# Side-chain swaps in a nanobody against a DUF3791 protein

The starting design is a nanobody modelled against a mostly helical surface of a DUF3791 domain-containing protein from Prevotellaceae.

Target: MDAKLKDMAEYIVIAIHEFAKRHQLEEEQAYRYLNHYKAIDFLENQYDVAHTQSFDDIIEGLTALCQRHGGALV

Starting nanobody: QVQLQESGGGLVQAGGSLRLSCTTSGFKDLWAVLSWFRQAPGEEREFVGEIEAYISYTRYADSVKGRFTISRDNAKNTFYLQMNSLKTEDTAVYYCARGNFYNGDISREENYDPWGQGTQVTVSS

The two are predicted to dock like this:
């Protein structure tokens, strides 16, 4: 249990970091935005498939997901 | 290839309930959306509601809000449309269709591929 949960948590932290870089945000701002638009929930629920894709692909997908939920970042 | 098949349609009295199913061959795209549309005779297909394949976020047309609910069962690769408090105006062929997060206008038919074959719902007064 602990190893997979730890790996998932580390993945999500890196995804937040990469999202912040892509959109020129502070990491706390990126977290709040991603969490508000359910992107953190998405990463948690789909970790097994998501972590096998490039971060470029994941960040583009998260951007689109947040936009679909009402977010302004493009 | 994703394939979609609707089932569960039939004849029901106004005020009644009916549950439709959309069985999929599975989604390979993380960003997939499953939408329900309906079409009455002589009308264009009308958006009913949607659910994101991997998040339980749902949206509904105003005409069905509070009466219809979309859910999914990942173990069965099946999505459901629970229709309550049915009205004669709900009479239509109901379709499920696959879209994705990149589609802009959720009401446009051309943003969805593939489509199921449809299942008839008839609400009698």
């Amino acid at each position: 249990m602990d190893a997979k949960l730890k790996d998932m948590a580390e993945y999500i932290v890196i995804a937040i970091h990469e999202f912040a870089k892509r959109h020129q945000l502070e990491e706390e701002q990126a977290y709040r935005y991603l969490n508000h638009y359910k992107a953190i929930d998405f990463l948690e629920n789909q970790y097994d498939v998501a972590h096998t894709q490039s971060f470029d692909d994941i960040i583009e997908g998260l951007t689109a997901l947040c936009q679909r939920h009402g977010g302004a970042l493009v | 290839q994703v394939q979609l098949q609707e089932s569960g349609g039939g004849l029901v009295q106004a005020g009644g309930s009916l549950r439709l199913s959309c069985t999929t061959s599975g989604f390979k795209d993380l960003w997939a959306v499953l939408s329900w549309f309906r079409q009455a005779p002589g009308e264009e297909r009308e958006f009913v509601g949607e659910i994101e394949a991997y998040i339980s976020y749902t949206r509904y047309a105003d005409s069905v809000k509070g009466r219809f609910t979309i859910s999914r069962d990942n173990a069965k690769n099946t999505f459901y449309l629970q229709m309550n408090s049915l009205k004669t105006e709900d009479t239509a062929v109901y379709y499920c269709a696959r879209g994705n997060f990149y589609n802009g206008d959720i009401s446009r038919e051309e943003n969805y591929d593939p489509w199921g074959q449809g299942t008839q719902v008839t609400v009698s007064s």

Numbering runs sequentially along each chain and follows no antibody scheme. All structures and outcomes here are computed, with nothing measured.

In CDR1, Leu30 rests on target Phe42, Gln46, Val49 and Ala50, while Trp31 meets target Phe42, Ile58 and Gly61. CDR2 spans the surface from target Gln46 to Arg68 and His69, and CDR3 covers target Ala64, Leu65 and Arg68. Each variant swaps nanobody residues in the incumbent, the best design so far, and is compared with it.

## Isoleucine 55 to glutamate

Q: Ile55 lies against target Phe42 and Leu65. How does an acid fare here?

A: The predicted gain is large, and this variant becomes the incumbent. Glu55 keeps target Phe42 but leaves Leu65, while binder Glu52 now leans on target Arg68. The site may suit a polar tip, though these contacts hardly explain so large an effect.

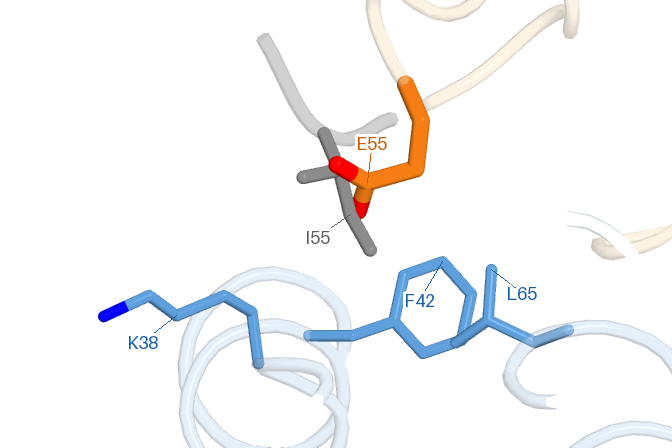
Isoleucine 55 to glutamate, with the old side chain gray, the new one orange, and target Lys38, Phe42 and Leu65 blue. Only one of the repeated predictions is pictured each time, with dashes for its possible hydrogen bonds; only those that persist from model to model count as bonds in the text.

## Tyrosine 54 to glutamine, phenylalanine 101 to glutamine

Q: Tyr54 touches target Gln46, and Phe101 covers target Ala64, Leu65 and Arg68. What if both rings become amides?

A: Computed binding drops sharply, and the variant cannot be placed reliably. Lost nonpolar surface is a possible cause, but neither swap can be singled out.

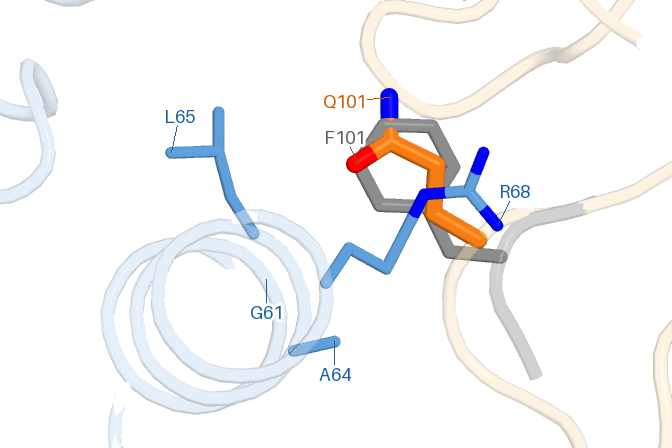
Phenylalanine 101 to glutamine, beside target Ala64, Leu65 and Arg68.

## Tyrosine 54 to glutamine, glutamate 55 to phenylalanine

Q: Tyr54 meets target Gln46, and Glu55 meets target Phe42. What follows from moving the aromatic ring one position along?

A: The calculation disfavors it. Phe55 reaches target Phe42, Leu65 and His69, while Gln54 only grazes Phe42 and Gln46. The added packing apparently fails to repay the loss of the acid, the tyrosine or both.

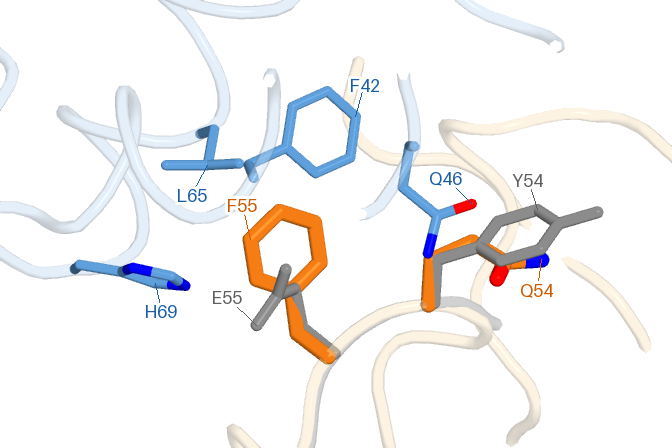
Tyrosine 54 to glutamine and glutamate 55 to phenylalanine, with target Phe42, Gln46, Leu65 and His69.

## Phenylalanine 101 to valine, tyrosine 102 to lysine

Q: Phe101 covers target Ala64, Leu65 and Arg68. Tyr102 touches target Ala64 and hydrogen-bonds to the Gly61 backbone. How does CDR3 do with valine and lysine instead?

A: The modelled interface improves, and both swaps are carried forward. Val101 touches target Arg68, and Lys102 lies along target Glu60. Opposite charges in that second pair may contribute.

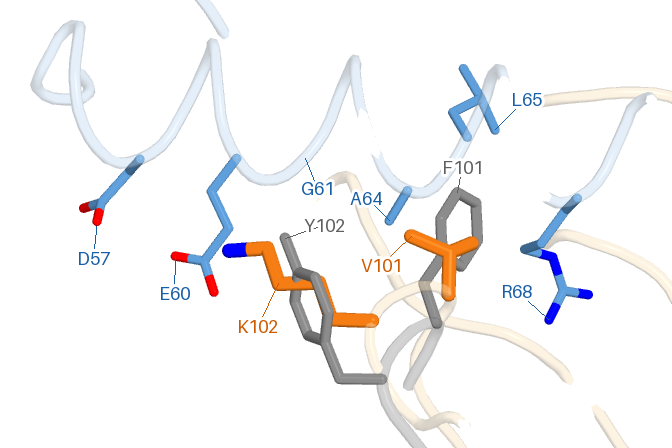
Phenylalanine 101 to valine and tyrosine 102 to lysine, with target Glu60, Ala64 and Arg68.

## Glutamate 55 to aspartate, tyrosine 57 to arginine

Q: Glu55 touches target Phe42, while Tyr57 rests on target His69 and hydrogen-bonds to the Arg68 backbone. What do a shorter acid and a long base do?

A: They are predicted to be tolerated, and the incumbent stays. Asp55 keeps target Phe42. Arg57 touches target Lys38 and hydrogen-bonds to His69 and the Tyr37 backbone. CDR3 gains backbone hydrogen bonds to target Arg68, but binder Glu52 loses its salt bridge there, so the changes may cancel.

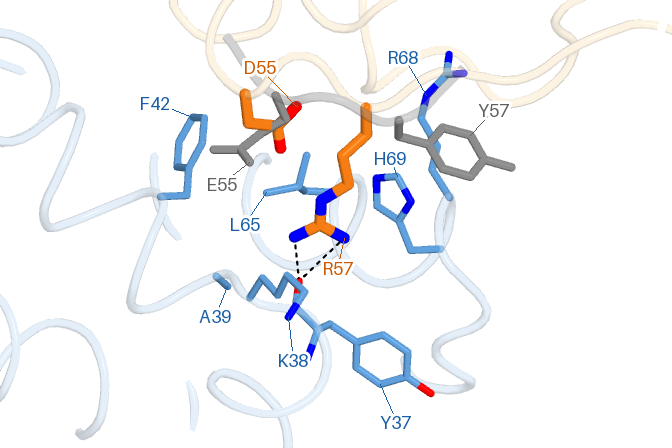
Glutamate 55 to aspartate and tyrosine 57 to arginine, with target Tyr37, Lys38, Phe42 and His69.

## Glutamate 52 to arginine, tyrosine 54 to arginine

Q: Glu52 forms a salt bridge with target Arg68 and a hydrogen bond with His69, and Tyr54 touches target Gln46. How are two arginines received?

A: The predicted loss is large, with no dependable binding geometry. Positive charge beside target Arg68 plausibly turns attraction into repulsion.

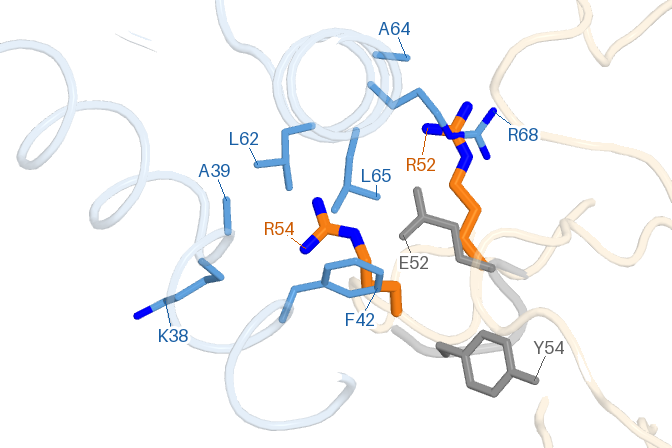
Glutamate 52 to arginine and tyrosine 54 to arginine, laid onto the incumbent's pose near target Phe42, Leu65 and Arg68.

## Glutamate 50 to serine, arginine 59 to lysine

Q: Glu50 forms a salt bridge with target Arg68, while binder Arg59 holds a like charge near that arginine. What happens when both change?

A: Computed binding goes down. Ser50 hydrogen-bonds to target Arg68, and Lys59 makes no lasting contact. A neutral hydroxyl is probably a poor substitute for the acid.

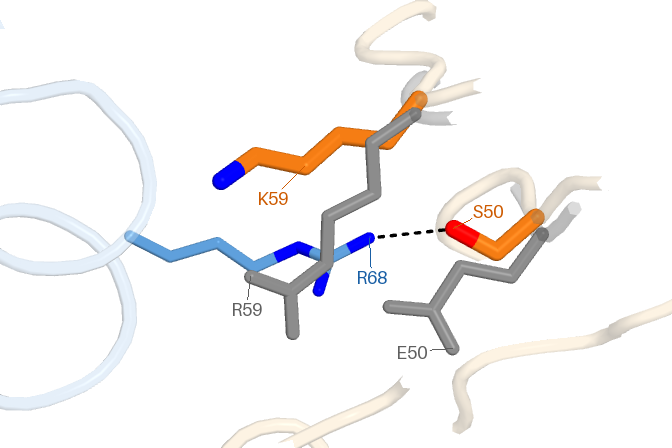
Glutamate 50 to serine and arginine 59 to lysine, around target Arg68.

## Glutamate 52 to arginine, tyrosine 57 to leucine

Q: Glu52 and Tyr57 each engage target Arg68 and His69. How do arginine and leucine compare?

A: The pair is strongly disfavored by the calculation. Arg52 touches target Leu65 and hydrogen-bonds to His69, and Leu57 keeps only His69. Reversing the charge removes a salt bridge and may be the main cost.

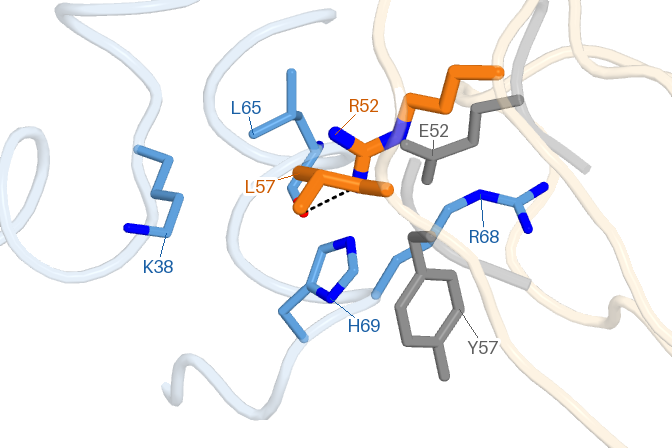
Glutamate 52 to arginine and tyrosine 57 to leucine, with target Leu65, Arg68 and His69.

## Tryptophan 31 to asparagine, tyrosine 54 to asparagine

Q: Trp31 nestles among target Phe42, Ile58, Gly61 and Leu62, and Tyr54 meets target Gln46. What is the effect of two small amides?

A: They are predicted to be very damaging, and no convincing pose emerges. Asparagine probably cannot fill the hydrophobic space that tryptophan occupies.

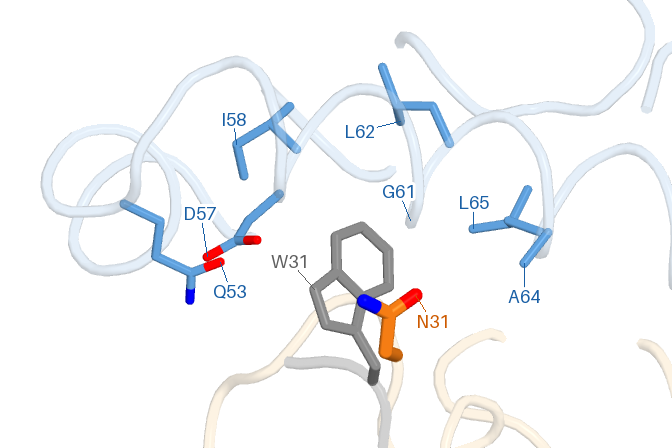
Tryptophan 31 to asparagine, near target Ile58, Gly61 and Leu62.

## Glutamate 52 to asparagine, tyrosine 57 to tryptophan

Q: Glu52 pairs with target Arg68, Tyr57 bonds to that residue's backbone, and both touch target His69. What comes of a neutral amide and a larger ring?

A: Computed binding is about level, so neither is kept. Asn52 merely brushes target Leu65, but Trp57 spreads over target Tyr37, Lys38 and His69. Binder Glu55 also gains hydrogen bonds to target Asn45 and Gln46. Together these may offset the missing salt bridge.

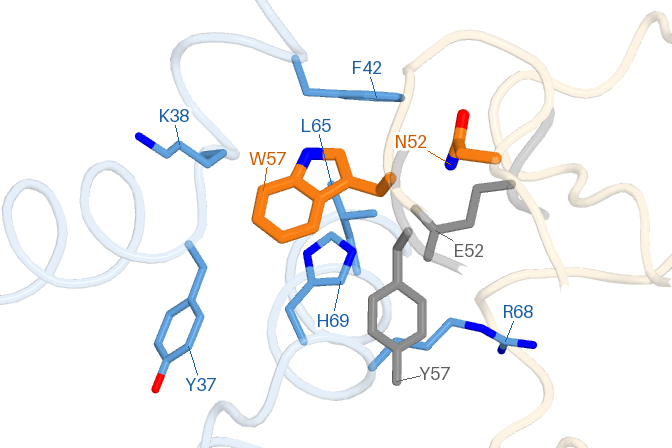
Glutamate 52 to asparagine and tyrosine 57 to tryptophan, with target Tyr37, Lys38, Arg68 and His69.

## Leucine 30 to arginine, tyrosine 57 to glutamine

Q: Leu30 sits on target Phe42, Gln46, Val49 and Ala50, and Tyr57 engages target Arg68 and His69. How do more polar replacements fare?

A: The modelled interface deteriorates badly. Arg30 hydrogen-bonds to target Gln46 but leaves Phe42 and Ala50, and Gln57 keeps only target His69. Binder Trp31, Glu52 and Tyr54 also lose contacts, suggesting that a charge on this nonpolar patch unsettles the wider fit.

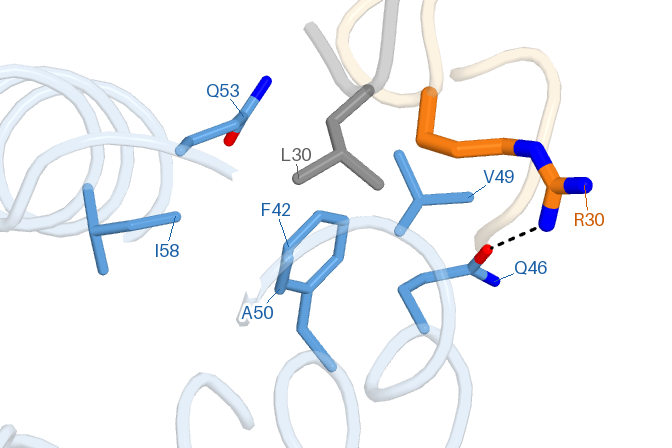
Leucine 30 to arginine, against target Phe42, Gln46, Val49 and Ala50.

## Leucine 30 to tyrosine, arginine 59 to serine

Q: Leu30 occupies that same patch, and Arg59 lies near target Arg68. What do a ring and a small hydroxyl bring?

A: The result is a predicted loss. Tyr30 retains only target Phe42 and Val49, and Ser59 has no stable partner. Binder Trp31, Glu52 and Tyr54 again lose contacts, despite new hydrogen bonds elsewhere, so leucine's shape may matter.

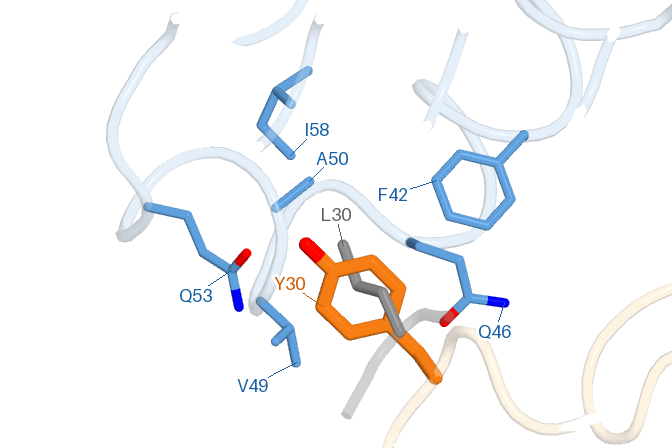
Leucine 30 to tyrosine, against target Phe42, Gln46, Val49 and Ala50.

## Glutamate 50 to aspartate, glutamate 109 to leucine

Q: Glu50 pairs with target Arg68, while Glu109 has no regular contact with the target. What if one acid is shortened and the other removed?

A: Computed binding goes up, and both swaps join the incumbent. Asp50 keeps the salt bridge, and binder Tyr57 and Arg59 gain contacts with target Arg68. The shorter acid may let CDR2 settle closer. Leu109 stays off the target, though an indirect effect is possible.

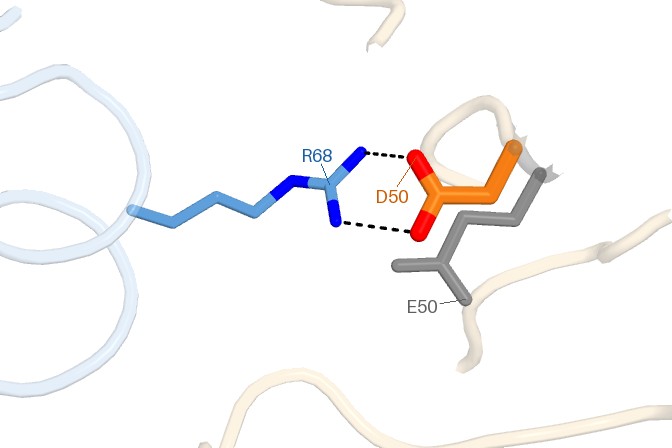
Glutamate 50 to aspartate, beside target Arg68.

## Leucine 30 to asparagine, aspartate 50 to tyrosine

Q: Leu30 covers target Phe42, Gln46, Val49 and Ala50, and Asp50 pairs with target Arg68. How do an amide and a ring serve?

A: The calculation heavily disfavors them and finds no trustworthy pose. Losing a hydrophobic anchor and a salt bridge together is the likely reason.

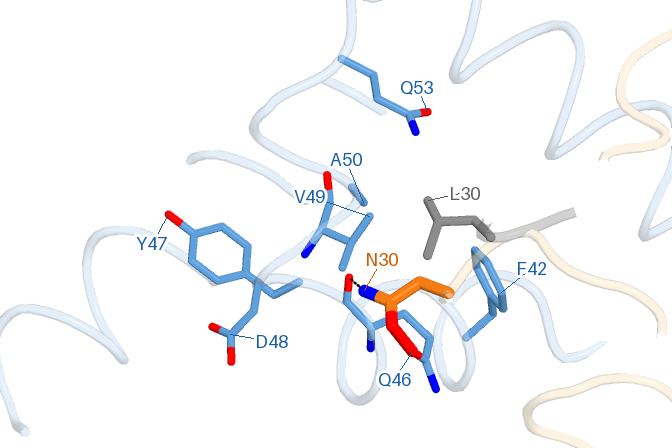
Leucine 30 to asparagine, near target Phe42, Gln46, Val49 and Ala50.

## Tyrosine 54 to asparagine, tyrosine 57 to glycine

Q: Tyr54 touches target Gln46, while Tyr57 lies on target Arg68 and His69 and hydrogen-bonds with the former. What happens without either ring?

A: The change is predicted to be tolerated, and the incumbent stands. Asn54 still touches target Gln46, and Gly57 keeps a backbone hydrogen bond to target Arg68, which needs no side chain. Neither ring seems essential, which points to Trp31 in the earlier loss with two asparagines.

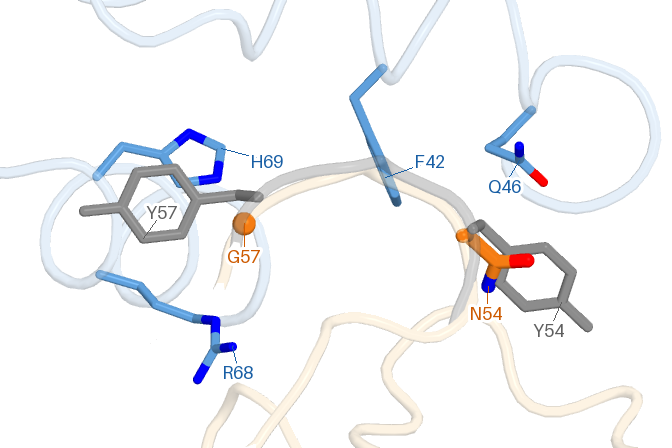
Tyrosine 54 to asparagine and tyrosine 57 to glycine, with target Gln46, Arg68 and His69.

## Aspartate 50 to glutamate, tyrosine 57 to aspartate

Q: Asp50 and Tyr57 both hold target Arg68, and Tyr57 also meets target His69. What do a longer acid and an extra acid do?

A: The modelled interface deteriorates. Glu50 keeps the salt bridge, but Asp57 touches only target His69, and binder Glu52 loses its packing against target Arg68. Fit around this arginine seems to count for more than added negative charge.

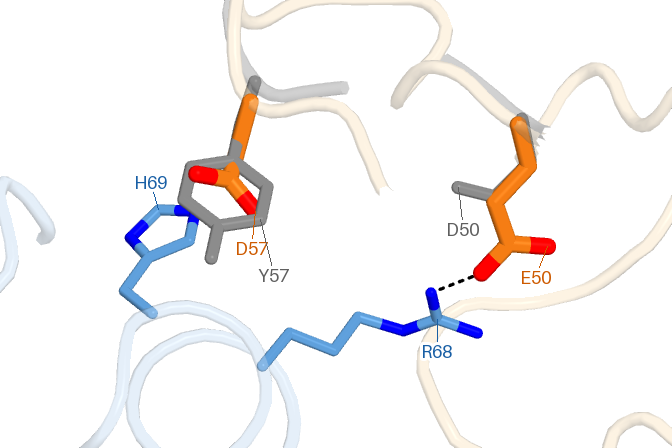
Aspartate 50 to glutamate and tyrosine 57 to aspartate, with target Arg68 and His69.

## Tyrosine 54 to phenylalanine, arginine 59 to isoleucine

Q: Tyr54 rests on target Gln46, and Arg59 lies against the like-charged target Arg68. How do two nonpolar replacements fare?

A: They are predicted to be advantageous and are carried forward. Ile59 keeps the contact with target Arg68, presumably without the repulsion. Phe54 adds a backbone hydrogen bond to target Gln46, and binder Glu55 bonds to target Asn45 and Gln46. Either swap could be responsible.

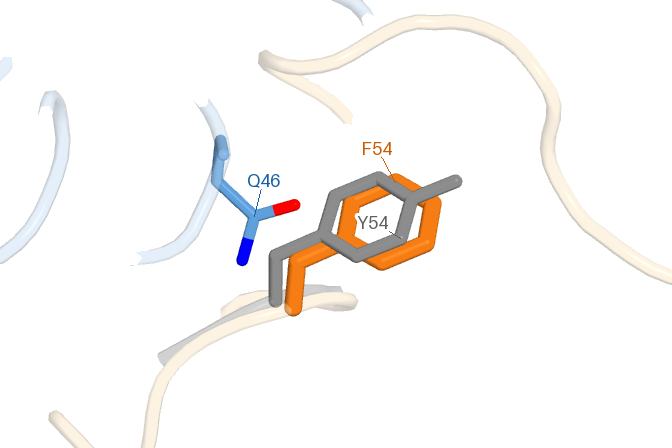
Tyrosine 54 to phenylalanine, beside target Gln46.

## Glutamate 52 to leucine, valine 101 to tryptophan

Q: Glu52 bonds to target Arg68 and His69, and Val101 now touches target Ala64, Leu65 and Arg68. What does more hydrophobic bulk do here?

A: Computed binding falls steeply. Leu52 touches target Arg68 without either polar bond, Trp101 meets only target Ala64 and Leu65, and binder Glu55 loses its hydrogen bonds. Lost charge pairing and crowding may both contribute.

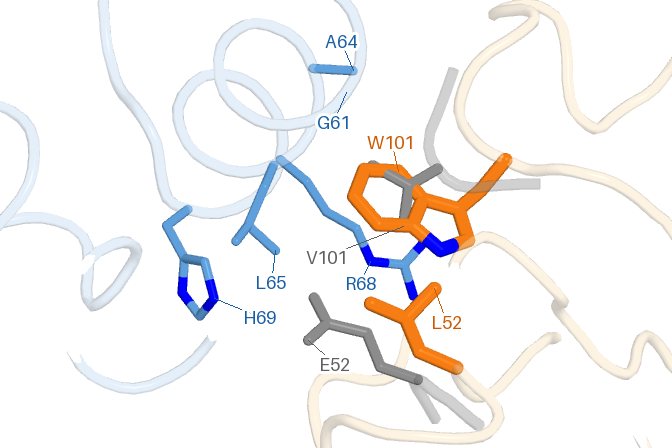
Glutamate 52 to leucine and valine 101 to tryptophan, with target Ala64, Leu65, Arg68 and His69.

## Threonine 58 to asparagine, valine 101 to isoleucine

Q: Thr58 skims target Arg68, and Val101 meets target Ala64, Leu65 and Arg68. What follows from two conservative swaps?

A: The calculation disfavors them. Both new residues keep the old partners, but binder Phe54 and Glu55 lose their hydrogen bonds to the target. A small shift in pose might explain what the local contacts do not.

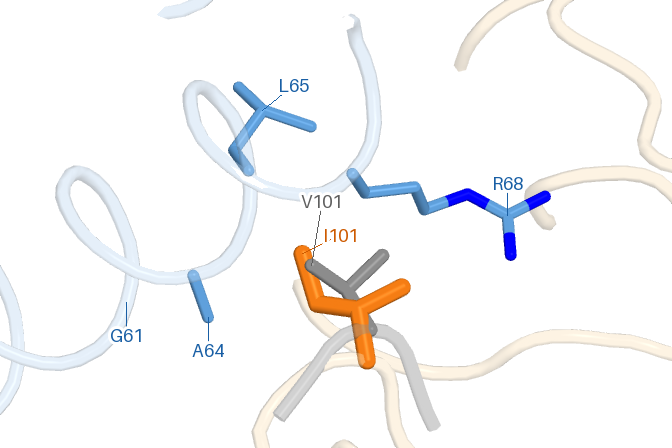
Valine 101 to isoleucine, beside target Ala64, Leu65 and Arg68.

## The resulting design

The best design overall carries isoleucine 55 to glutamate, phenylalanine 101 to valine, tyrosine 102 to lysine, glutamate 50 to aspartate, glutamate 109 to leucine, tyrosine 54 to phenylalanine and arginine 59 to isoleucine. It shows a large predicted gain over the start, with a confidently modelled interface.

Final nanobody: QVQLQESGGGLVQAGGSLRLSCTTSGFKDLWAVLSWFRQAPGEEREFVGDIEAFESYTIYADSVKGRFTISRDNAKNTFYLQMNSLKTEDTAVYYCARGNVKNGDISRLENYDPWGQGTQVTVSS

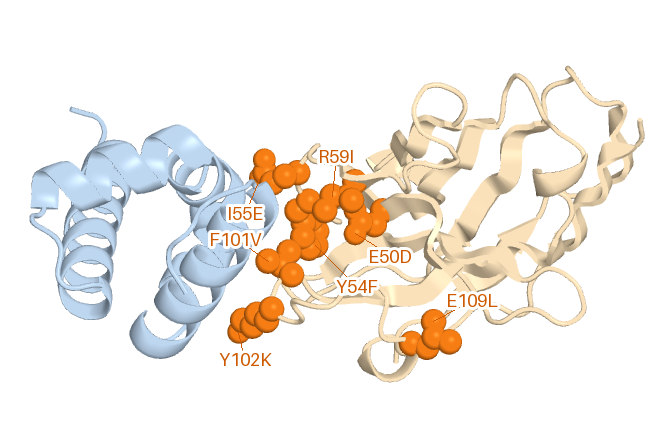
The final complex, with the target pale blue, the nanobody pale orange and the changed side chains as orange spheres.

## What this target wants

Only the glutamate at binder position 55 is tested alone, so the other preferences are inferred from paired swaps.

The predictions favor a hydrophobic anchor of Leu30 and Trp31 around target Phe42. At target Arg68 they favor two binder acids, Asp50 and Glu52, alongside uncharged Ile59. Glutamate is preferred at binder position 55, where it can touch target Phe42 and hydrogen-bond to Asn45 and Gln46. In CDR3, the favored pair is compact Val101 with Lys102, which ends up in a salt bridge with target Glu60. Binder positions 54 and 57 are aromatic in the best design but appear more forgiving, perhaps because they work partly through their backbones.

The predictions argue against replacing either CDR1 anchor, removing the acid at position 50, putting arginine or leucine at 52, or enlarging Val101. Extra contacts alone do not reliably raise computed binding.